The binder covers a stretch of beta strands and neighbouring loops on an S-protein homolog from Brassicales. This surface mixes positively charged arginine and lysine side chains with aromatic rings and an acidic glutamate.

Target sequence: SILLLRRFNVEISNGLEGNKILQVTCSEKGVSTGVQFLDFNSSFLVKFRIYPKTLIWCNLWKGPNCVHHVKFNAFVGNEKFIHDVCGSRKPDVCFWQAREDGVYVRNNPTGAFKFMYKWDIN

Starting binder, a nanobody: QVKLEESGGGLVQAGGSLRLSCAASGSTSNLWDMGWFRQAPGKEREFVADIIWDNGRTYYADSVKGRFTIYRDNYKNTVYLQMNSLKPEDTAVYYCNAEEDDSTDPYWGQGTQVTVSS

Here is the predicted structure of the unmutated complex.
Amino acid sequence: SILLLRRFNVEISNGLEGNKILQVTCSEKGVSTGVQFLDFNSSFLVKFRIYPKTLIWCNLWKGPNCVHHVKFNAFVGNEKFIHDVCGSRKPDVCFWQAREDGVYVRNNPTGAFKFMYKWDIN
Amino acid sequence: QVKLEESGGGLVQAGGSLRLSCAASGSTSNLWDMGWFRQAPGKEREFVADIIWDNGRTYYADSVKGRFTIYRDNYKNTVYLQMNSLKPEDTAVYYCNAEEDDSTDPYWGQGTQVTVSS
Repeated sequence: SILLLRRFNVEISNGLEGNKILQVTCSEKGVSTGVQFLDFNSSFLVKFRIYPKTLIWCNLWKGPNCVHHVKFNAFVGNEKFIHDVCGSRKPDVCFWQAREDGVYVRNNPTGAFKFMYKWDIN
Repeated sequence: QVKLEESGGGLVQAGGSLRLSCAASGSTSNLWDMGWFRQAPGKEREFVADIIWDNGRTYYADSVKGRFTIYRDNYKNTVYLQMNSLKPEDTAVYYCNAEEDDSTDPYWGQGTQVTVSS
């Protein structure tokens, strides 16, 4: 596929209300970004290259004692995922935003956000 | 401009080990990644290993997984390729490669010969 070795990004944005902190980890094949603490309106970018079995999964936590949690595939290395989830190859990012009711992904061509995952109790 | 200088190639028997080094010099503040490609006579240059400069994520060709390890020293702007359990089919010129944040046009080193005898 023309996608192979292409530079790409996962971006996790804190869209929580108030001064709430978002806690983030993202992993690929057991290699973790470590724990990131995101202030309001800040984001975290994971740089990578696309390989046939690329899979980036992320864990997000919010609330006191990290009581609210979600784990999801933030990027899967195929055209279907890019089209269905990120919307397009351009910009070279799959943009995710944590909100009070769950996690959203931006459709790159339209800029519209789609609800994807509800927070679970940890 | 980024300049890349490889070293560490040589002749080794099958089952042996070598460590390649590639030092980057010049305007290195915007490195996106560094990596290794190789080219055997009569073949196209092929991907071997890559490391993303700021977060340390690594990628390997299937043919070298479990045998080769790429790692970096950010203080020296140097990437290393530890090659273990070498096979005759690993014989090639190994080229260091780097890209910058604002361009996908890669820099290439001059190459270092690795020869694995049976």

Numbering runs sequentially along each chain, not by an antibody scheme. Target residues are always identified as such, and all others belong to the binder, which touches the target through its loops CDR1, CDR2 and CDR3. Every structure and binding outcome here is a computer prediction, not a measurement.

## Mutant 1

Problem: W32 in CDR1 and I52 in CDR2 both rest on the target. What happens with W32Y and I52W?

Solution: Predicted binding is greatly reduced. In the starting design, W32 lies against target R7, K47 and R49, and I52 against target K47 and F48. The mutant cannot be placed reliably. Shrinking one side chain while enlarging the other may spoil their shared fit around target K47.

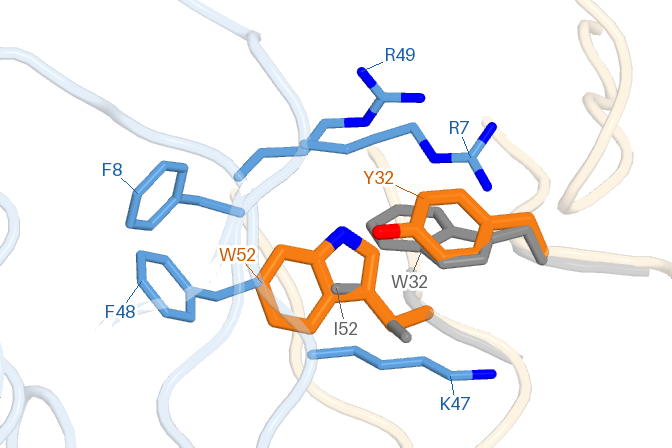
W32Y and I52W are overlaid on the earlier pose, with old side chains gray, new ones orange, and target R7, K47, F48 and R49 blue. Dashes in these pictures mark polar contacts in a single prediction; some don't hold up in repeat predictions, and the text doesn't count them.

## Mutant 2

Problem: How does the starting design respond to N55E in CDR2 with S103W in CDR3?

Solution: It becomes far less likely to bind, by the model. Originally N55 hydrogen-bonds to the backbone of target K47, and the S103 backbone to target R7. No dependable pose emerges for the mutant. Either larger side chain could disturb these close approaches.

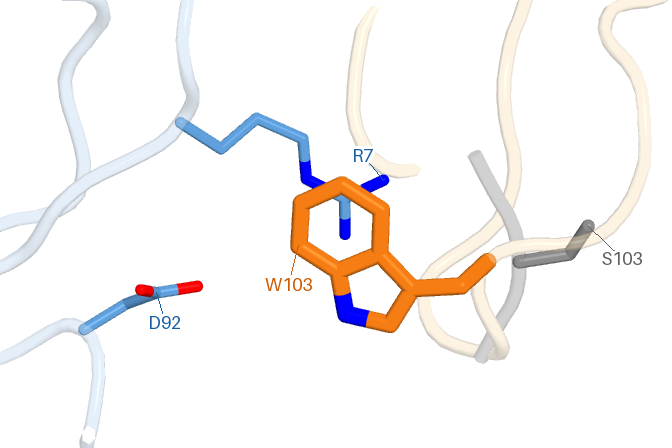
S103W is overlaid on the earlier pose beside target R7 and D92.

## Mutant 3

Problem: In CDR3, E99Q removes a charge and S103G removes a side chain. What follows?

Solution: Predicted binding is greatly improved, and this becomes the running best. E99 formed salt bridges with target R7 and R49, whereas Q99 simply rests against target R7. G103 keeps no steady contact.

The binder shifts, so that W32 leaves target R49 and hydrogen-bonds to target N9, while D33 settles against target R7. The backbone bonds from E100 and D101 to that arginine disappear. These exchanges do not obviously explain so large a gain, and neither mutation can take sole credit.

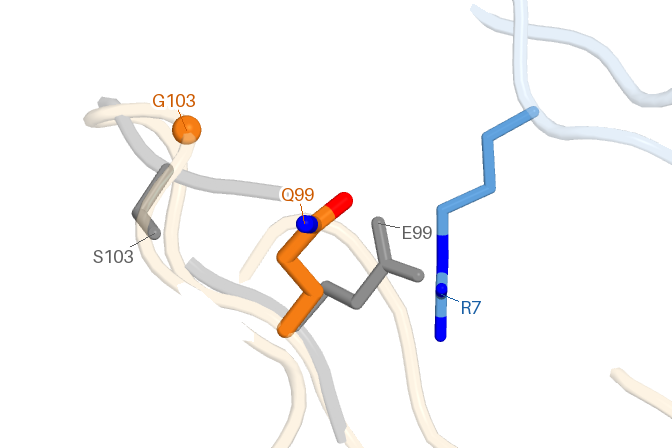
E99Q and S103G appear beside target R7, with the old binder laid onto the new pose.

## Mutant 4

Problem: With Q99 and G103 carried forward, what do D33S in CDR1 and Y59I in CDR2 do?

Solution: They are predicted to destabilize the complex severely. In the running best, D33 pairs with target R7 and R49. Y59 touches target L5, F48, R49 and Y51 and bonds to the backbone of target R49. The mutant's placement is uncertain, but serine lacks the charge and isoleucine the ring and hydroxyl, so either loss could matter.

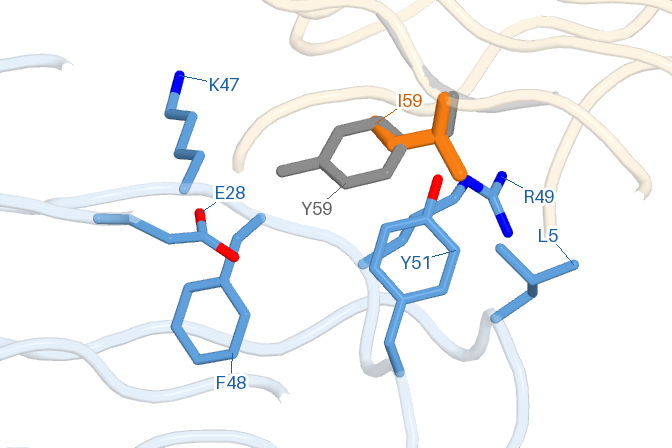
Y59I is overlaid on the earlier pose among target L5, F48, R49 and Y51.

## Mutant 5

Problem: What if CDR2 gains opposite charges through N55D and Y59R?

Solution: Predicted binding is sharply reduced, and the model finds no convincing arrangement. N55 and Y59 normally bond to the backbone of target K47 and R49, respectively. Aspartate cannot donate a hydrogen bond as asparagine can, and arginine may be repelled by target R49.

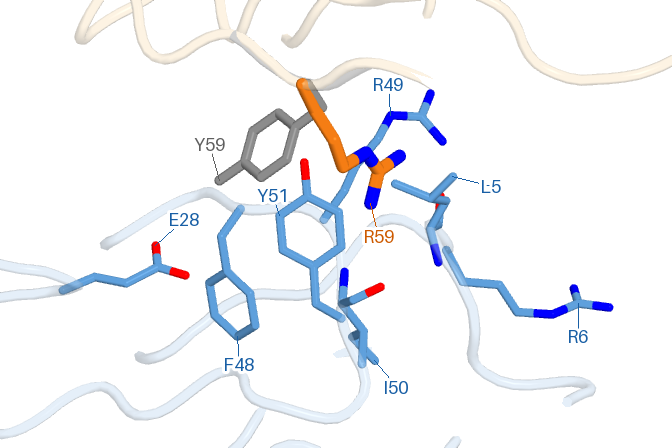
Y59R is overlaid on the earlier pose near target E28, F48, R49 and Y51.

## Mutant 6

Problem: W32 sits among positive target residues. How does W32E fare?

Solution: It is expected to hurt badly. Tryptophan spreads across target R7, N9, K47 and F48 and hydrogen-bonds to target N9, while the glutamate mutant has no trustworthy pose. A complementary charge apparently cannot replace a broad ring, which can lie along arginine and lysine side chains.

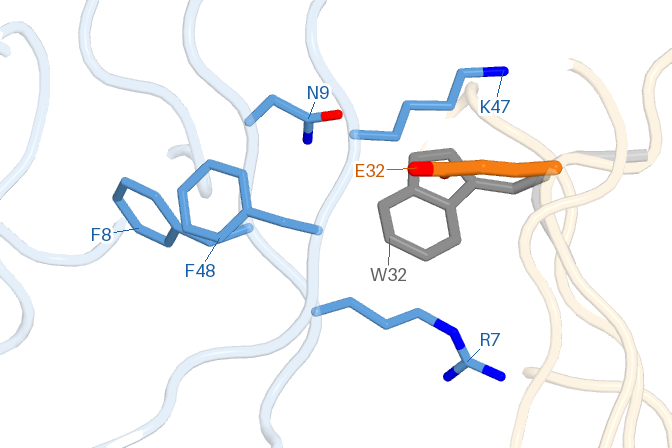
W32E is overlaid on the earlier pose with target R7, N9, K47 and F48.

## Mutant 7

Problem: D54N turns a CDR2 acid into an amide of similar shape. Does that matter?

Solution: Predicted binding is reduced. N54 still lies against target K47, but the salt bridge made by D54 is gone. With shape largely preserved, charge is the likely difference.

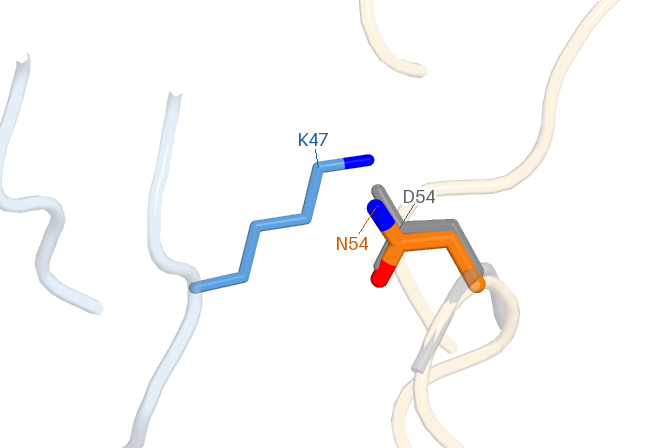
D54N is shown beside target K47.

## Mutant 8

Problem: R57 in CDR2 is long and positive. What does R57F bring?

Solution: The mutant is more likely to bind, by the model, and becomes the running best. A salt bridge with target E28 gives way to ring contacts with target S27, E28, V31, T33, V46 and F48. Covering this partly hydrophobic patch plausibly outweighs the ion pair.

The pose also moves. The T58 backbone now bonds to target K29 and Y59 to target E28, while W32 trades target N9 and F48 for target R49.

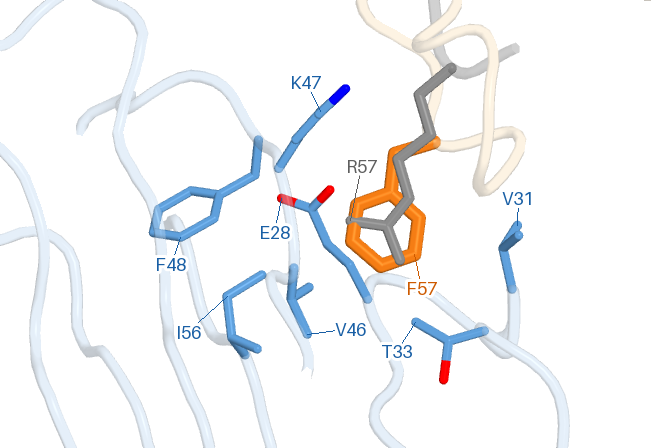
R57F is shown among target E28, V31, T33, V46 and F48.

## Mutant 9

Problem: With F57 carried forward, what comes of D33E and F57E?

Solution: The pair is predicted to destabilize the complex greatly, leaving its geometry unresolved. Lengthening D33 may misalign its salt bridge with target R49. Replacing F57 would also put a negative charge by the hydrophobic patch and target E28. Their separate costs are unknown.

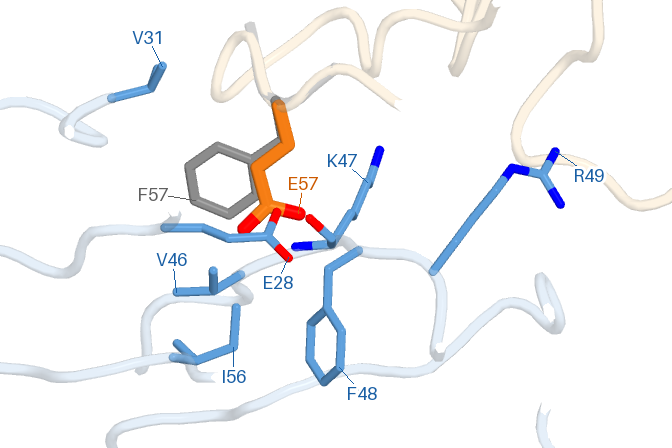
F57E is overlaid on the earlier pose near target E28, V31, V46 and F48.

## Mutant 10

Problem: What does a small polar ring do at position 54, through D54H?

Solution: It is expected to hurt. Histidine only grazes target K47, losing the salt bridge, although W32 gains contact with target F48. Together with D54N, this suggests that the lysine needs a negative partner here.

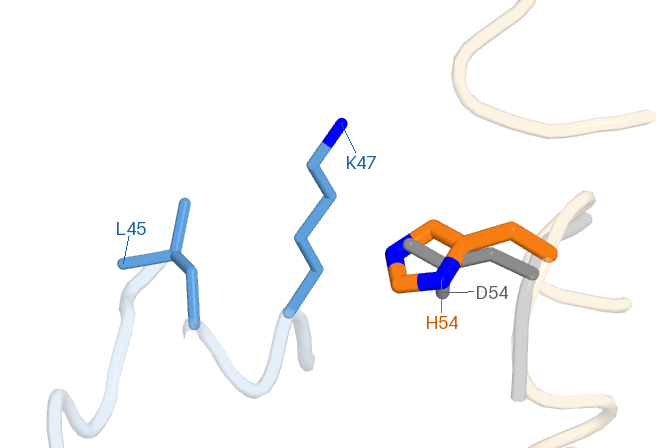
D54H is shown with target L45 and K47.

## Mutant 11

Problem: F57Y adds only a hydroxyl. Which way does the prediction move?

Solution: Predicted binding is reduced. Of the patch that F57 covers, Y57 keeps only target V31. The binder shifts, with W32 returning to target N9 and F48, while N55 and T58 lose their hydrogen bonds to target K47 and K29. The hydroxyl may be hard to accommodate where the plain ring sits.

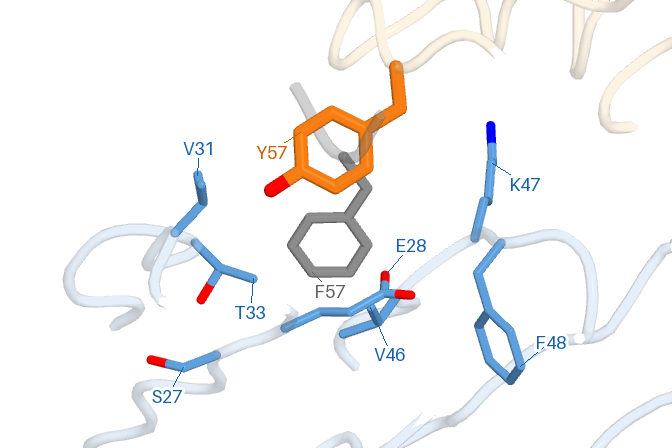
F57Y is shown near target E28, V31, T33 and V46.

## Mutant 12

Problem: In CDR2, D50E keeps an acid and F57I keeps a hydrophobic side chain. What is the result?

Solution: The model makes binding far less likely. E50 retains the salt bridge with target R49 and also presses against it. I57, however, touches only target E28, and Y59 no longer leans on that residue. Lost coverage of the patch is a plausible cause, though the longer acid may contribute.

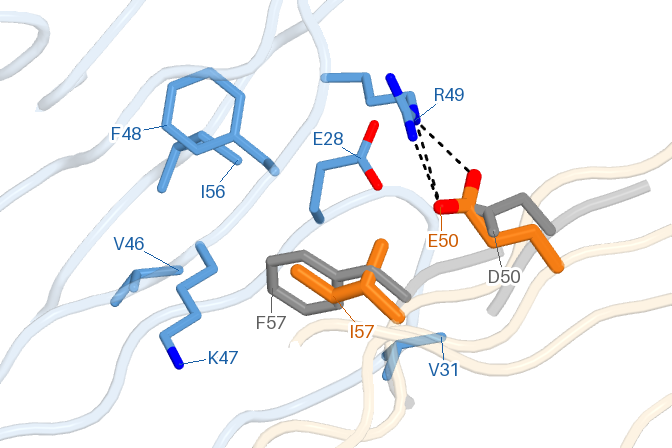
F57I and D50E are shown with target E28, V31, F48 and R49.

## Mutant 13

Problem: What happens when T58W enlarges a CDR2 side chain and G103S restores the original CDR3 serine?

Solution: Together they are predicted to stabilize the complex, and both enter the running best. W58 keeps the backbone bond to target K29 and adds packing against that lysine. Where G103 hardly reached target R7, S103 bonds to it through the backbone. Q99 moves from target R7 to a hydrogen bond with target R49, and T104 comes to rest on target R7. Either mutation, or both, could supply the gain.

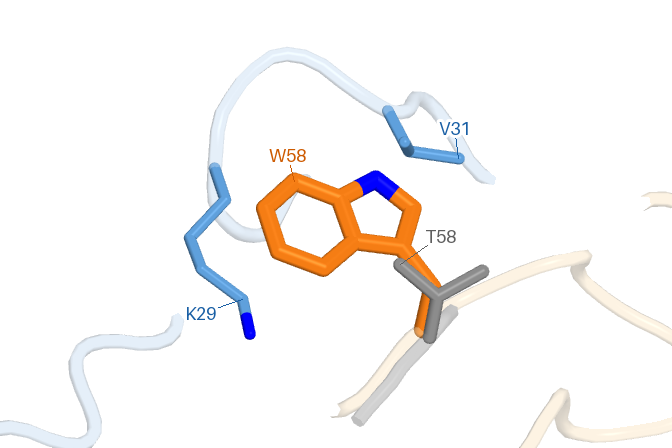
T58W is shown beside target K29 and V31.

## Mutant 14

Problem: With W58 and S103 in place, how does the larger ring of F57W fare?

Solution: Predicted binding is reduced. W57 keeps the contacts of F57, reaches target I56 and hydrogen-bonds to the backbone of target V31. Yet Y59 loses its hydrogen bond and packing with target E28. The extra bulk may cost a neighbour more than it earns.

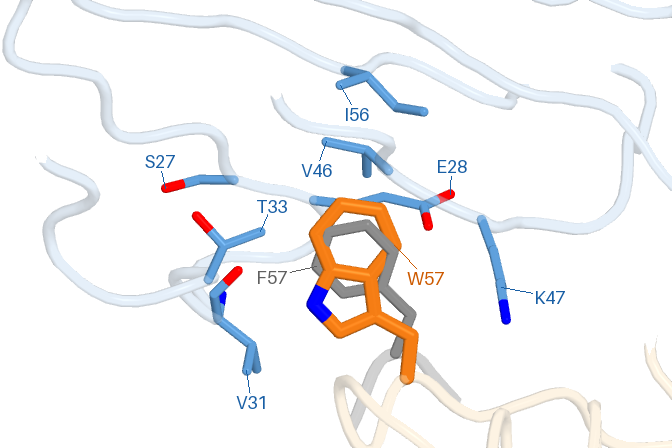
F57W is shown among target E28, V31, V46 and I56.

## Mutant 15

Problem: N55R replaces a short amide with a long, positive side chain. What should we expect?

Solution: This mutant is much less likely to bind, by the model. R55 gives up the backbone of target K47 for that of target L45 and lies against target F44. Meanwhile F57 loses touch with target S27, and W58 its packing on target K29. Asparagine's short reach may help hold CDR2 in position.

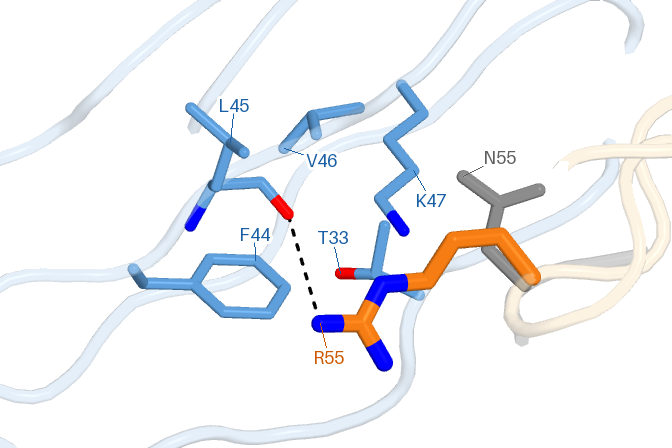
N55R is shown with target F44, L45 and K47.

## Mutant 16

Problem: What is the effect of D101M, which makes a CDR3 acid nonpolar?

Solution: It is expected to hurt a great deal. M101 touches target K47 but loses both the salt bridge to it and the backbone bond to target R7. Elsewhere D33 gains a salt bridge with target R7, while W32, F57 and W58 each lose some packing. D101 appears to anchor the loop in a way that nonpolar contact cannot.

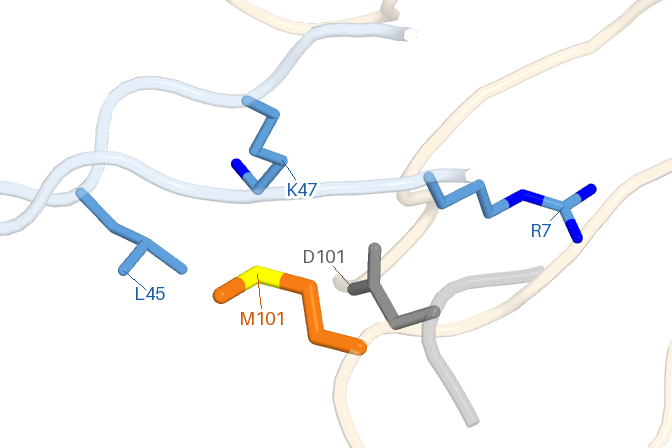
D101M is shown near target R7, L45 and K47.

## Mutant 17

Problem: What if F57Y is paired with Q99E, which returns the starting glutamate?

Solution: Predicted binding is greatly reduced. Y57 keeps much of the patch but misses target S27 and T33. E99 replaces a hydrogen bond to target R49 with salt bridges to target R7 and R49, while T104 loses target R7. The mutations are not separated here, but as in mutant 3, the design with the neutral amide comes out ahead.

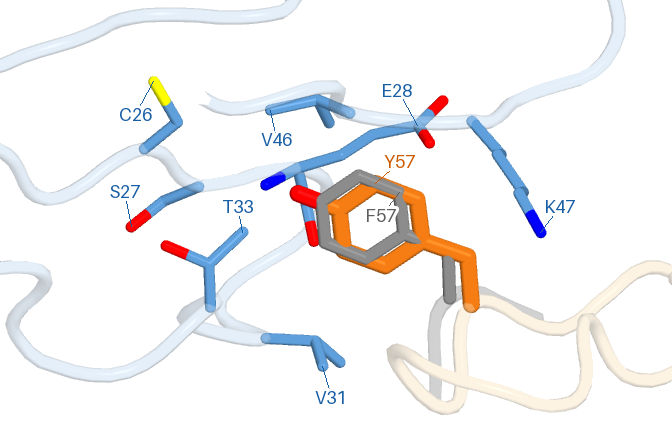
F57Y is shown among target S27, E28, V31, T33 and V46.

## Mutant 18

Problem: How does the running best respond to Y59R in CDR2 with T104N in CDR3?

Solution: The pair is predicted to destabilize the complex. R59 still touches target Y51, but loses tyrosine's hydrogen bonds to target E28 and the backbone of target R49, and sits near that arginine's positive charge. N104 swaps packing on target R7 for a hydrogen bond, and F57 trades target F48 for target I56. Repulsion is a reasonable suspect, though T104N may share the cost.

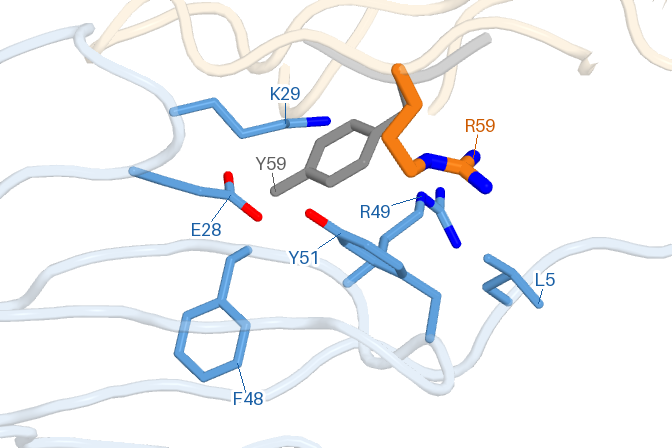
Y59R is shown with target E28, F48, R49 and Y51.

## What this target wants

The best design overall is mutant 13, which differs from the start by R57F, T58W and E99Q. Its predicted binding is greatly improved over the start, and its interface is modelled with confidence.

Final sequence: QVKLEESGGGLVQAGGSLRLSCAASGSTSNLWDMGWFRQAPGKEREFVADIIWDNGFWYYADSVKGRFTIYRDNYKNTVYLQMNSLKPEDTAVYYCNAQEDDSTDPYWGQGTQVTVSS

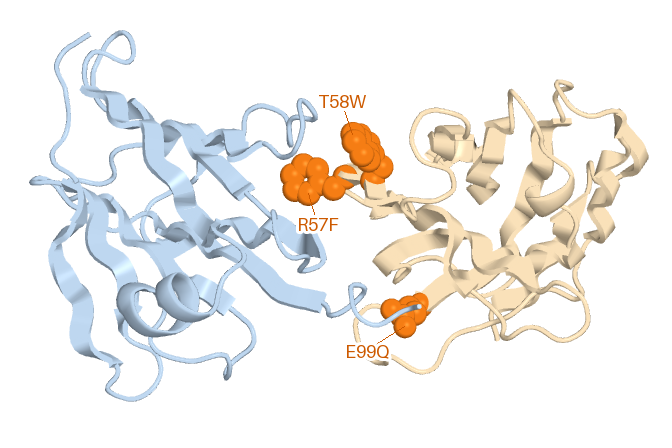
The whole final complex shows the target in pale blue and the binder in pale orange, with R57F, T58W and E99Q as orange spheres.

The predictions favor acids at particular places on this positive surface: D33 and D50 facing target R49, and D54 and D101 facing target K47. Single mutations support the latter pair most directly. More negative charge is not automatically better, since neutral Q99 is favored, although it is only tested alongside other mutations.

They also favor well-fitted rings. W32 lies across target R7, K47 and R49, and phenylalanine at 57 suits the patch around target V31, V46 and F48 better than arginine, tyrosine or tryptophan. W58 on target K29, Y59 by target E28, R49 and Y51, and the aliphatic I52 on target K47 and F48 extend the packing, with evidence from paired mutations only. Hydrogen bonds run from the short amide N55 to the backbone of target K47, and from the CDR3 backbone to target R7.

The predictions disfavor removing the acids beside target K47, replacing interface rings with charged side chains, putting arginine at 55, and adding bulk or a hydroxyl to F57. They favor new contacts that leave the rest of CDR2 well seated.